Editing an antibody Fv against fungal ergosterol biosynthetic protein 28

The target is ergosterol biosynthetic protein 28, from fungi: MVLSSSWIPDDGLLPKWLLFVSVLSIFNTAQAYARPLALTRRVYNQAAHEVTPLTSRMFGCWTLVSAVVRLYAAYHIRNPVVFGLLAWTFGIAWVHYFTELFVFRSARLLGPALSPVIVATTSLVWMYSTADYYIGAKAFL

The starting Fv, with its heavy chain (HC) and light chain (LC) each numbered sequentially, is: VH: QVQLVQSGAEVKKPGASVKVSCKAFGYTFTDYYMHWVRQAPGQGLEWVGWINPNSGETRYAQKFQGRVTMTRDTSISTAYMELSRLRSDDTAVYYCARALDESLDAFDSWGQGTMVTVSS VL: DIQMTQSPSSVSASVGDRVTIACQASQYTEDEVNWYQQRPGKAPQLLIYADDKLASGVPSRFSGSGSGTDFTLTINSLQPEDFATYYCQQEYYYTLTFGGGTKLEIK

Backbone model:
Amino acid sequence: MVLSSSWIPDDGLLPKWLLFVSVLSIFNTAQAYARPLALTRRVYNQAAHEVTPLTSRMFGCWTLVSAVVRLYAAYHIRNPVVFGLLAWTFGIAWVHYFTELFVFRSARLLGPALSPVIVATTSLVWMYSTADYYIGAKAFL
Amino acid sequence: QVQLVQSGAEVKKPGASVKVSCKAFGYTFTDYYMHWVRQAPGQGLEWVGWINPNSGETRYAQKFQGRVTMTRDTSISTAYMELSRLRSDDTAVYYCARALDESLDAFDSWGQGTMVTVSS
Amino acid sequence: DIQMTQSPSSVSASVGDRVTIACQASQYTEDEVNWYQQRPGKAPQLLIYADDKLASGVPSRFSGSGSGTDFTLTINSLQPEDFATYYCQQEYYYTLTFGGGTKLEIK
Repeated sequence: MVLSSSWIPDDGLLPKWLLFVSVLSIFNTAQAYARPLALTRRVYNQAAHEVTPLTSRMFGCWTLVSAVVRLYAAYHIRNPVVFGLLAWTFGIAWVHYFTELFVFRSARLLGPALSPVIVATTSLVWMYSTADYYIGAKAFL
Repeated sequence: QVQLVQSGAEVKKPGASVKVSCKAFGYTFTDYYMHWVRQAPGQGLEWVGWINPNSGETRYAQKFQGRVTMTRDTSISTAYMELSRLRSDDTAVYYCARALDESLDAFDSWGQGTMVTVSS
Repeated sequence: DIQMTQSPSSVSASVGDRVTIACQASQYTEDEVNWYQQRPGKAPQLLIYADDKLASGVPSRFSGSGSGTDFTLTINSLQPEDFATYYCQQEYYYTLTFGGGTKLEIK
């Protein structure tokens, strides 16, 4: 019952990062349900009046789906289909936060919404750099 | 370090208008909603409305709908509240207030207040 | 809009006493309650936000609690500087509402 090294992915640092990000996202989902206005209005702080308890729960559902995919990827990183789904979760997050920061302006640039853009960018670059190692030349093709 | 400085006291006759200013210091003015709250002498706090300084979008309490206009000038980091068709029961101290970063509906910074007296 | 009912409207207490101020929302909003302290002739100051979190510089003798529609502010071991008026506040659908206030006076 004690957490052991077999519970922690050991196929490089990327799976450990995915586990970390997944856990944070699950925590964020829990916060979105428990305190529906506090977290989500901080993220979308230039459009806080558009954030309702329902909006916050929808945000939480989206982040939970992303967390589940990333969690599975942490333990199945060498599966090319899972690797592809993982990339989609960061790509979707990147597009969402980038457009909310720069196009819709629902979030201020030097606020909480910038962090997900950095995380998604870093994660996608990391995946690109390690794609040959984990899934072979298929990522190239 | 966050500071909100309001314009001075005003004395107005019934039917006139008043415009109160609130200049913001120590933070990025367009990043936070600005609220207006009033307090009649010896009475409690009453929310008037908010403005998003970035977009200019506003919301007013139903009681003030049609009589209040909130504007801002982002070049001088200043918010304005104008109340028209003044009545004697509009006599109050008017405050501007900014939301706390961790909770956008809690006001951690308040102006000093502007007394508006409506009398004949 | 919601109505915030504060009780009592005033209370007399001595230094060292424990005081509890109640605030009731007219309906469940899923939102949290904020508390303000206002000393005579001064602007209000944030005391408690998000039901139970102390604002910066607020002494630990202040605490907030509650959920649903019933919220309380508790002051343990009153000090001379605590004699002021206290307001609860909540937001519902882009509008904000304050309670009627509770004046805390020295006995």

Every structure and binding outcome here is a computational prediction, and none has been measured in the laboratory.

The first mutant carries two HC edits, Y to Q at position 32 and Y to N at position 33. With these, the binder is predicted to grip the target less well. In the parent sequence, both tyrosines sit in CDR-H1. HC Y32 only grazes target R108, but HC Y33 hydrogen bonds to the backbone of target A48 and to target H49, against which it also packs. The mutant cannot be placed reliably on the target, so its contacts are unknown. Losing HC Y33 seems the likelier cause, though the edits are not tested separately. Both tyrosines stay.

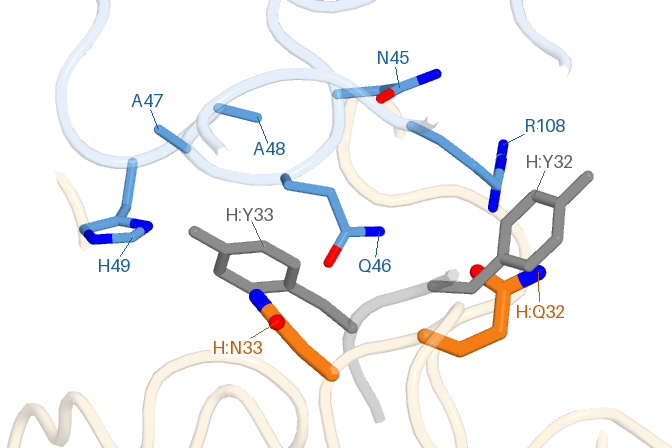
HC Y to Q at position 32 and Y to N at position 33 are shown near target Q46, A48, H49 and R108, with old side chains gray, new ones orange and target residues blue. Here and below, any dashes link polar atoms that lie close in one sampled model; a bond that most other predictions lack is treated as absent in the text.

The next edit is D to P at LC position 31, in CDR-L1, and the predicted outcome is essentially unchanged affinity. The aspartate rests against target L37, whereas proline makes no lasting contact. A charged carboxylate is a poor partner for leucine, so there is probably little to lose. The edit is not kept.

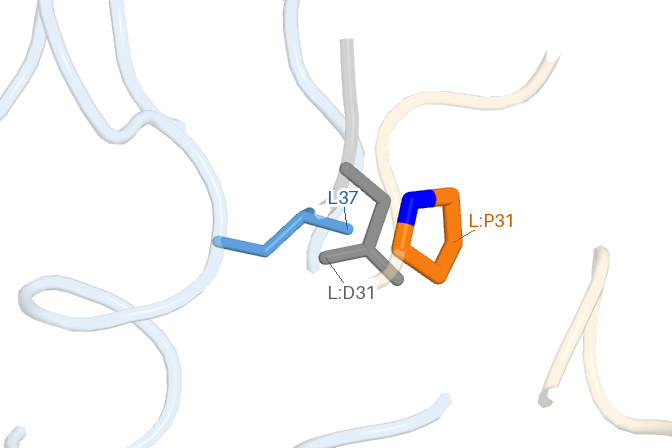
LC D to P at position 31 is shown with target L37.

Carrying E to D at HC position 57, in CDR-H2, the binder is expected to hold about as tightly as the parent sequence. Glutamate hydrogen bonds to target H49, while aspartate, one carbon shorter, hardly reaches it. That bond alone appears to contribute little, and the glutamate stays.

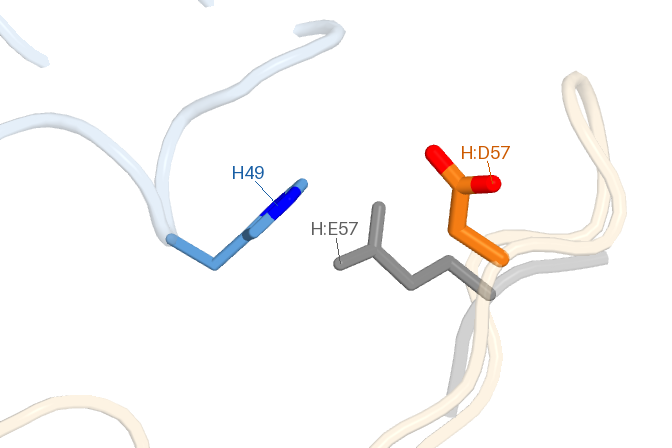
HC E to D at position 57 is shown with target H49.

The mutant with K to W at LC position 53, in CDR-L2, is predicted to preserve affinity. The lysine puts a positive charge near the equally positive target R35. Tryptophan removes that charge but finds no stable contact, and elsewhere the backbone hydrogen bond from HC T30 to target Q46 disappears. These effects may cancel, or both may be small. The parent sequence is unchanged.

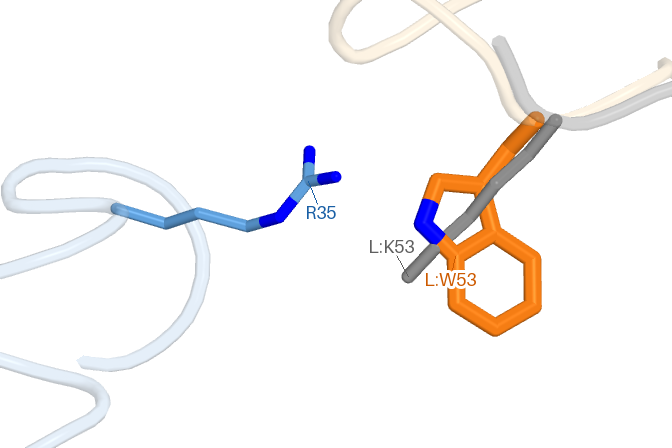
LC K to W at position 53 is shown with target R35.

With D to Y at LC position 31, the binder is predicted to grip the target far better. Where aspartate meets only target L37, tyrosine lies against both L37 and P53. Its broad ring plausibly covers these nonpolar side chains without the cost of stripping water from a charge. Since proline also removes the charge and gains nothing, the benefit probably comes from the added packing. This mutant becomes the parent sequence.

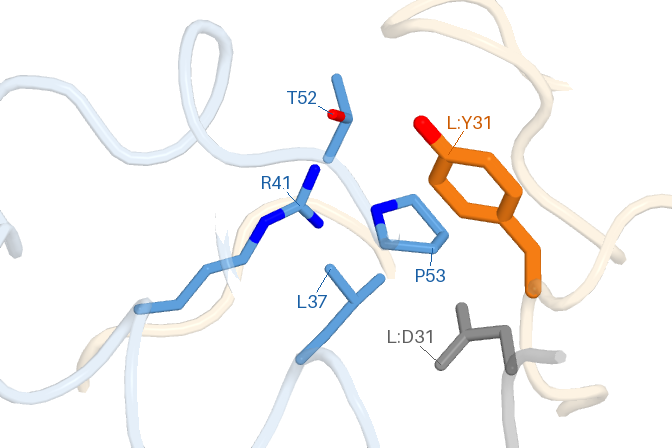
LC D to Y at position 31 is shown with target L37, R41, T52 and P53.

For D to Q at LC position 52, in CDR-L2, the prediction is no real change in affinity. The aspartate forms a salt bridge with target R35, which the neutral glutamine merely brushes. Salt bridges often repay little more than the cost of desolvating their charges, and that may apply to this loop arginine. The aspartate is retained.

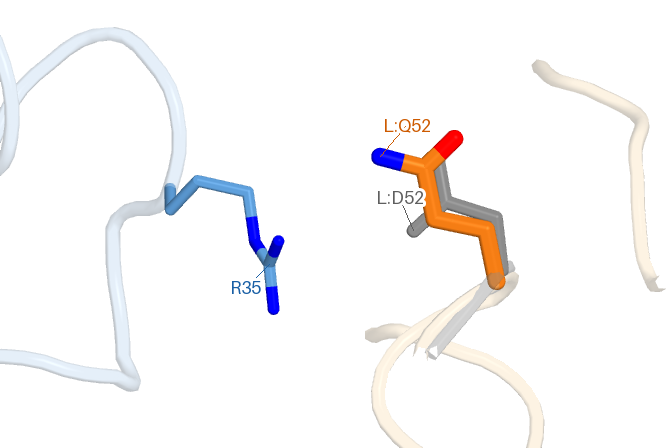
LC D to Q at position 52 is shown with target R35.

Carrying Y to M at HC position 33 and D to W at HC position 101, the binder is expected to be far weaker than the parent sequence. HC Y33 packs against and hydrogen bonds to target A48 and H49, while HC D101, in CDR-H3, forms a salt bridge with target R108. No dependable model of the mutant complex emerges. Chemically, methionine lacks the ring and hydroxyl, and tryptophan puts bulk in place of a complementary charge. Either or both could be responsible, and neither is kept.

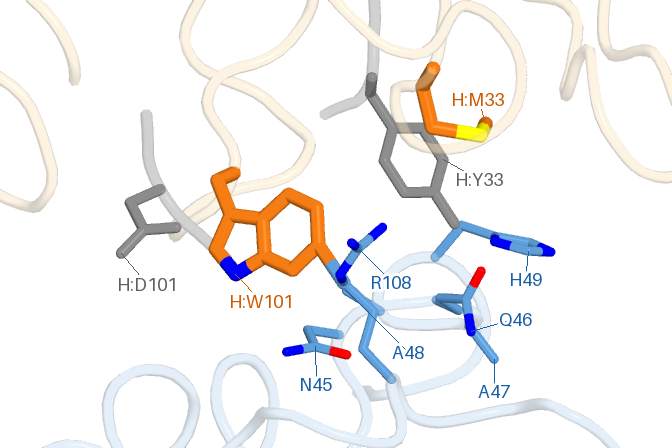
HC Y to M at position 33 and D to W at position 101 are shown near target A48, H49 and R108.

The mutant with Y to S at LC position 94, in CDR-L3, is modelled as enhancing affinity. Tyrosine leans against target H49, whereas serine hydrogen bonds to that residue's backbone. Several HC side chains already surround this histidine, so a small polar group that reaches its main chain may be worth more than another ring. The edit joins the parent sequence.

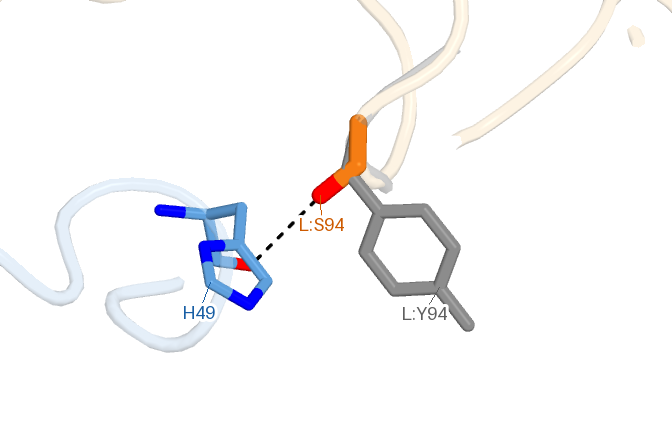
LC Y to S at position 94 is shown with target H49.

With E to F at LC position 30, in CDR-L1, the binder's predicted grip is about the same. Glutamate packs against target P53 and forms a salt bridge with target R57. Phenylalanine keeps only the packing, and HC T30 again loses its backbone hydrogen bond to target Q46. Either those polar contacts matter little, or the ring's fit against proline makes up for them. The glutamate stays.

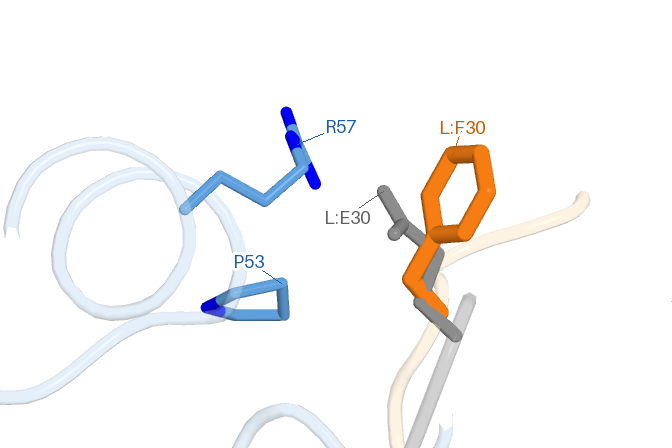
LC E to F at position 30 is shown with target P53 and R57.

For A to W at LC position 50, in CDR-L2, the computed outcome is similar affinity. The backbone hydrogen bond to target R35 survives, and tryptophan adds packing against target A38. There seems to be room for a large side chain, but the contacts do not explain why the extra packing brings no benefit. The edit is set aside.

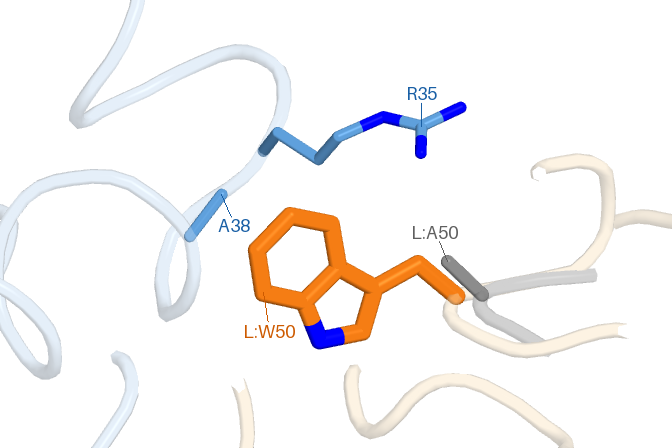
LC A to W at position 50 is shown with target R35 and A38.

Carrying E to L at LC position 91, in CDR-L3, the binder is expected to be weaker than the parent sequence. Glutamate forms a salt bridge with target R41, and leucine scarcely touches it. This arginine sits in a helix, which may hold it in place and make its charge partner more valuable than that of target R35. LC E91 is retained.

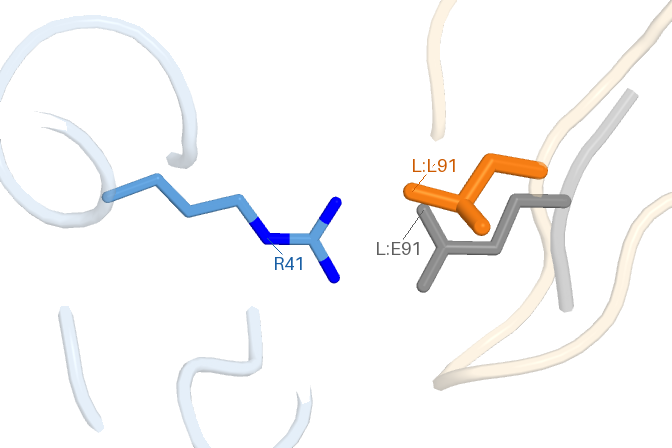
LC E to L at position 91 is shown with target R41.

The mutant with D to W at LC position 52 is predicted to leave affinity about where it is. The salt bridge with target R35 gives way to a glancing contact, and LC A50 loses its backbone hydrogen bond to the same arginine. Together with the glutamine result, this suggests that target R35 contributes little. The edit is not carried forward.

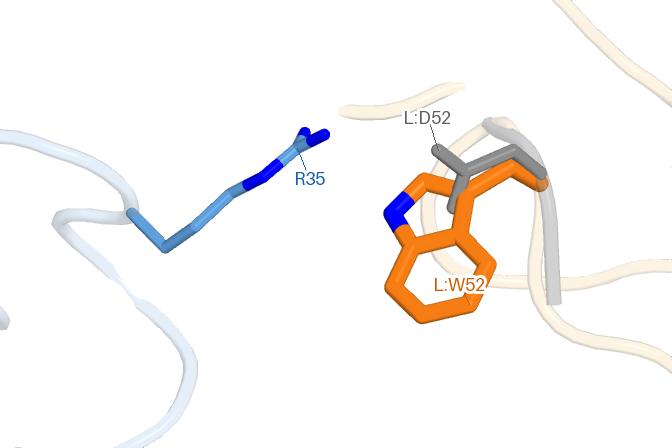
LC D to W at position 52 is shown with target R35.

With E to H at HC position 57 and L to N at HC position 104, the binder is predicted to grip the target far worse. In the parent sequence, HC E57 hydrogen bonds to and packs against target H49, despite the nearby negative charge of target E50. HC L104, in CDR-H3, lies against target R41 and H49. Neither replacement holds a consistent contact. HC E102 also loses its packing against target R42, and LC D52 its salt bridge with target R35. The earlier tolerance of aspartate at HC position 57 points toward the lost leucine, but histidine could do harm of its own. Both edits are dropped.

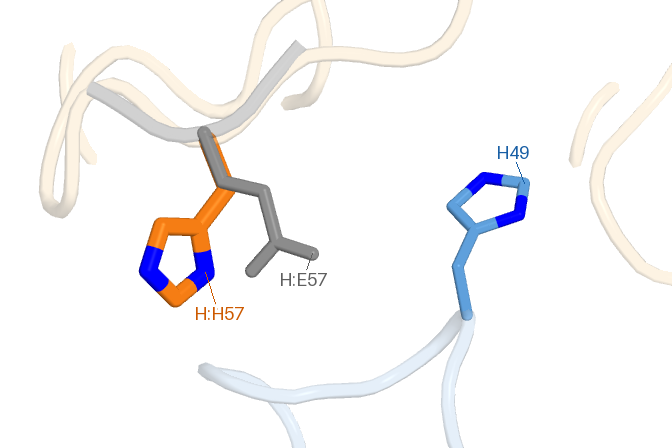
HC E to H at position 57 is shown with target H49.

For N to S at HC position 52 together with E to G at HC position 102, the predicted outcome is a gain of affinity. HC N52, in CDR-H2, hydrogen bonds to the backbone of target Q46, while serine has no persistent contact. HC E102, in CDR-H3, packs against target R42, while glycine only skims target R41, R42 and N45. These reduced contacts do not explain the gain. Glycine might let the loop settle more comfortably, but neither edit can be credited alone. Both are kept.

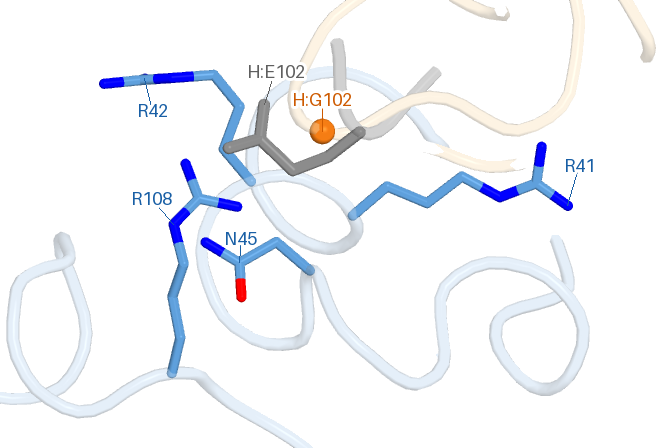
HC E to G at position 102 is shown with target R41, R42, N45 and R108.

The best design overall, predicted to bind far better than the start, carries LC Y31, LC S94, HC S52 and HC G102: VH: QVQLVQSGAEVKKPGASVKVSCKAFGYTFTDYYMHWVRQAPGQGLEWVGWISPNSGETRYAQKFQGRVTMTRDTSISTAYMELSRLRSDDTAVYYCARALDGSLDAFDSWGQGTMVTVSS VL: DIQMTQSPSSVSASVGDRVTIACQASQYTEYEVNWYQQRPGKAPQLLIYADDKLASGVPSRFSGSGSGTDFTLTINSLQPEDFATYYCQQEYYSTLTFGGGTKLEIK

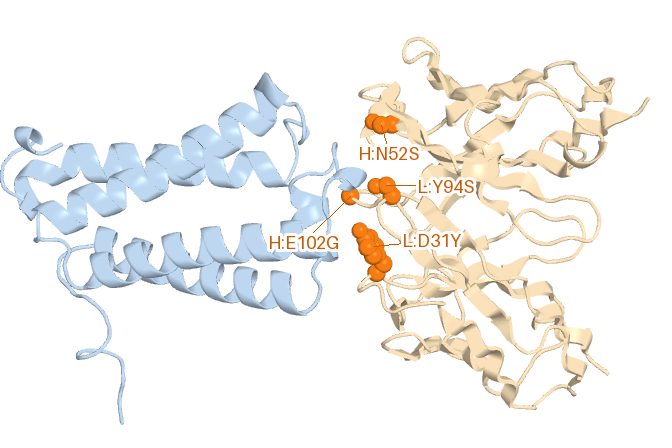
The whole final complex is shown with the target pale blue, the binder pale orange and side chains that differ from the start as orange spheres.

Against this target, the predictions favor a tyrosine ring at LC position 31 to cover target L37 and P53, a small hydrogen-bonding residue at LC position 94 for the backbone of target H49, and an acid at LC position 91 to pair with target R41. Single edits support each of these. They also favor small residues at HC positions 52 and 102, tested only as a pair.

In the modelled interface, target H49 is surrounded by HC Y33, W50, E57 and L104, and target R108 pairs with the acids HC D31 and D101. The predictions favor keeping tyrosine at HC position 33, an acid at 101 and a hydrophobic side chain at 104, although that evidence comes from double edits. They argue against stripping the packing around target H49 or removing the charge opposite target R41, and they show no reward for adding bulk in CDR-L2 near target R35.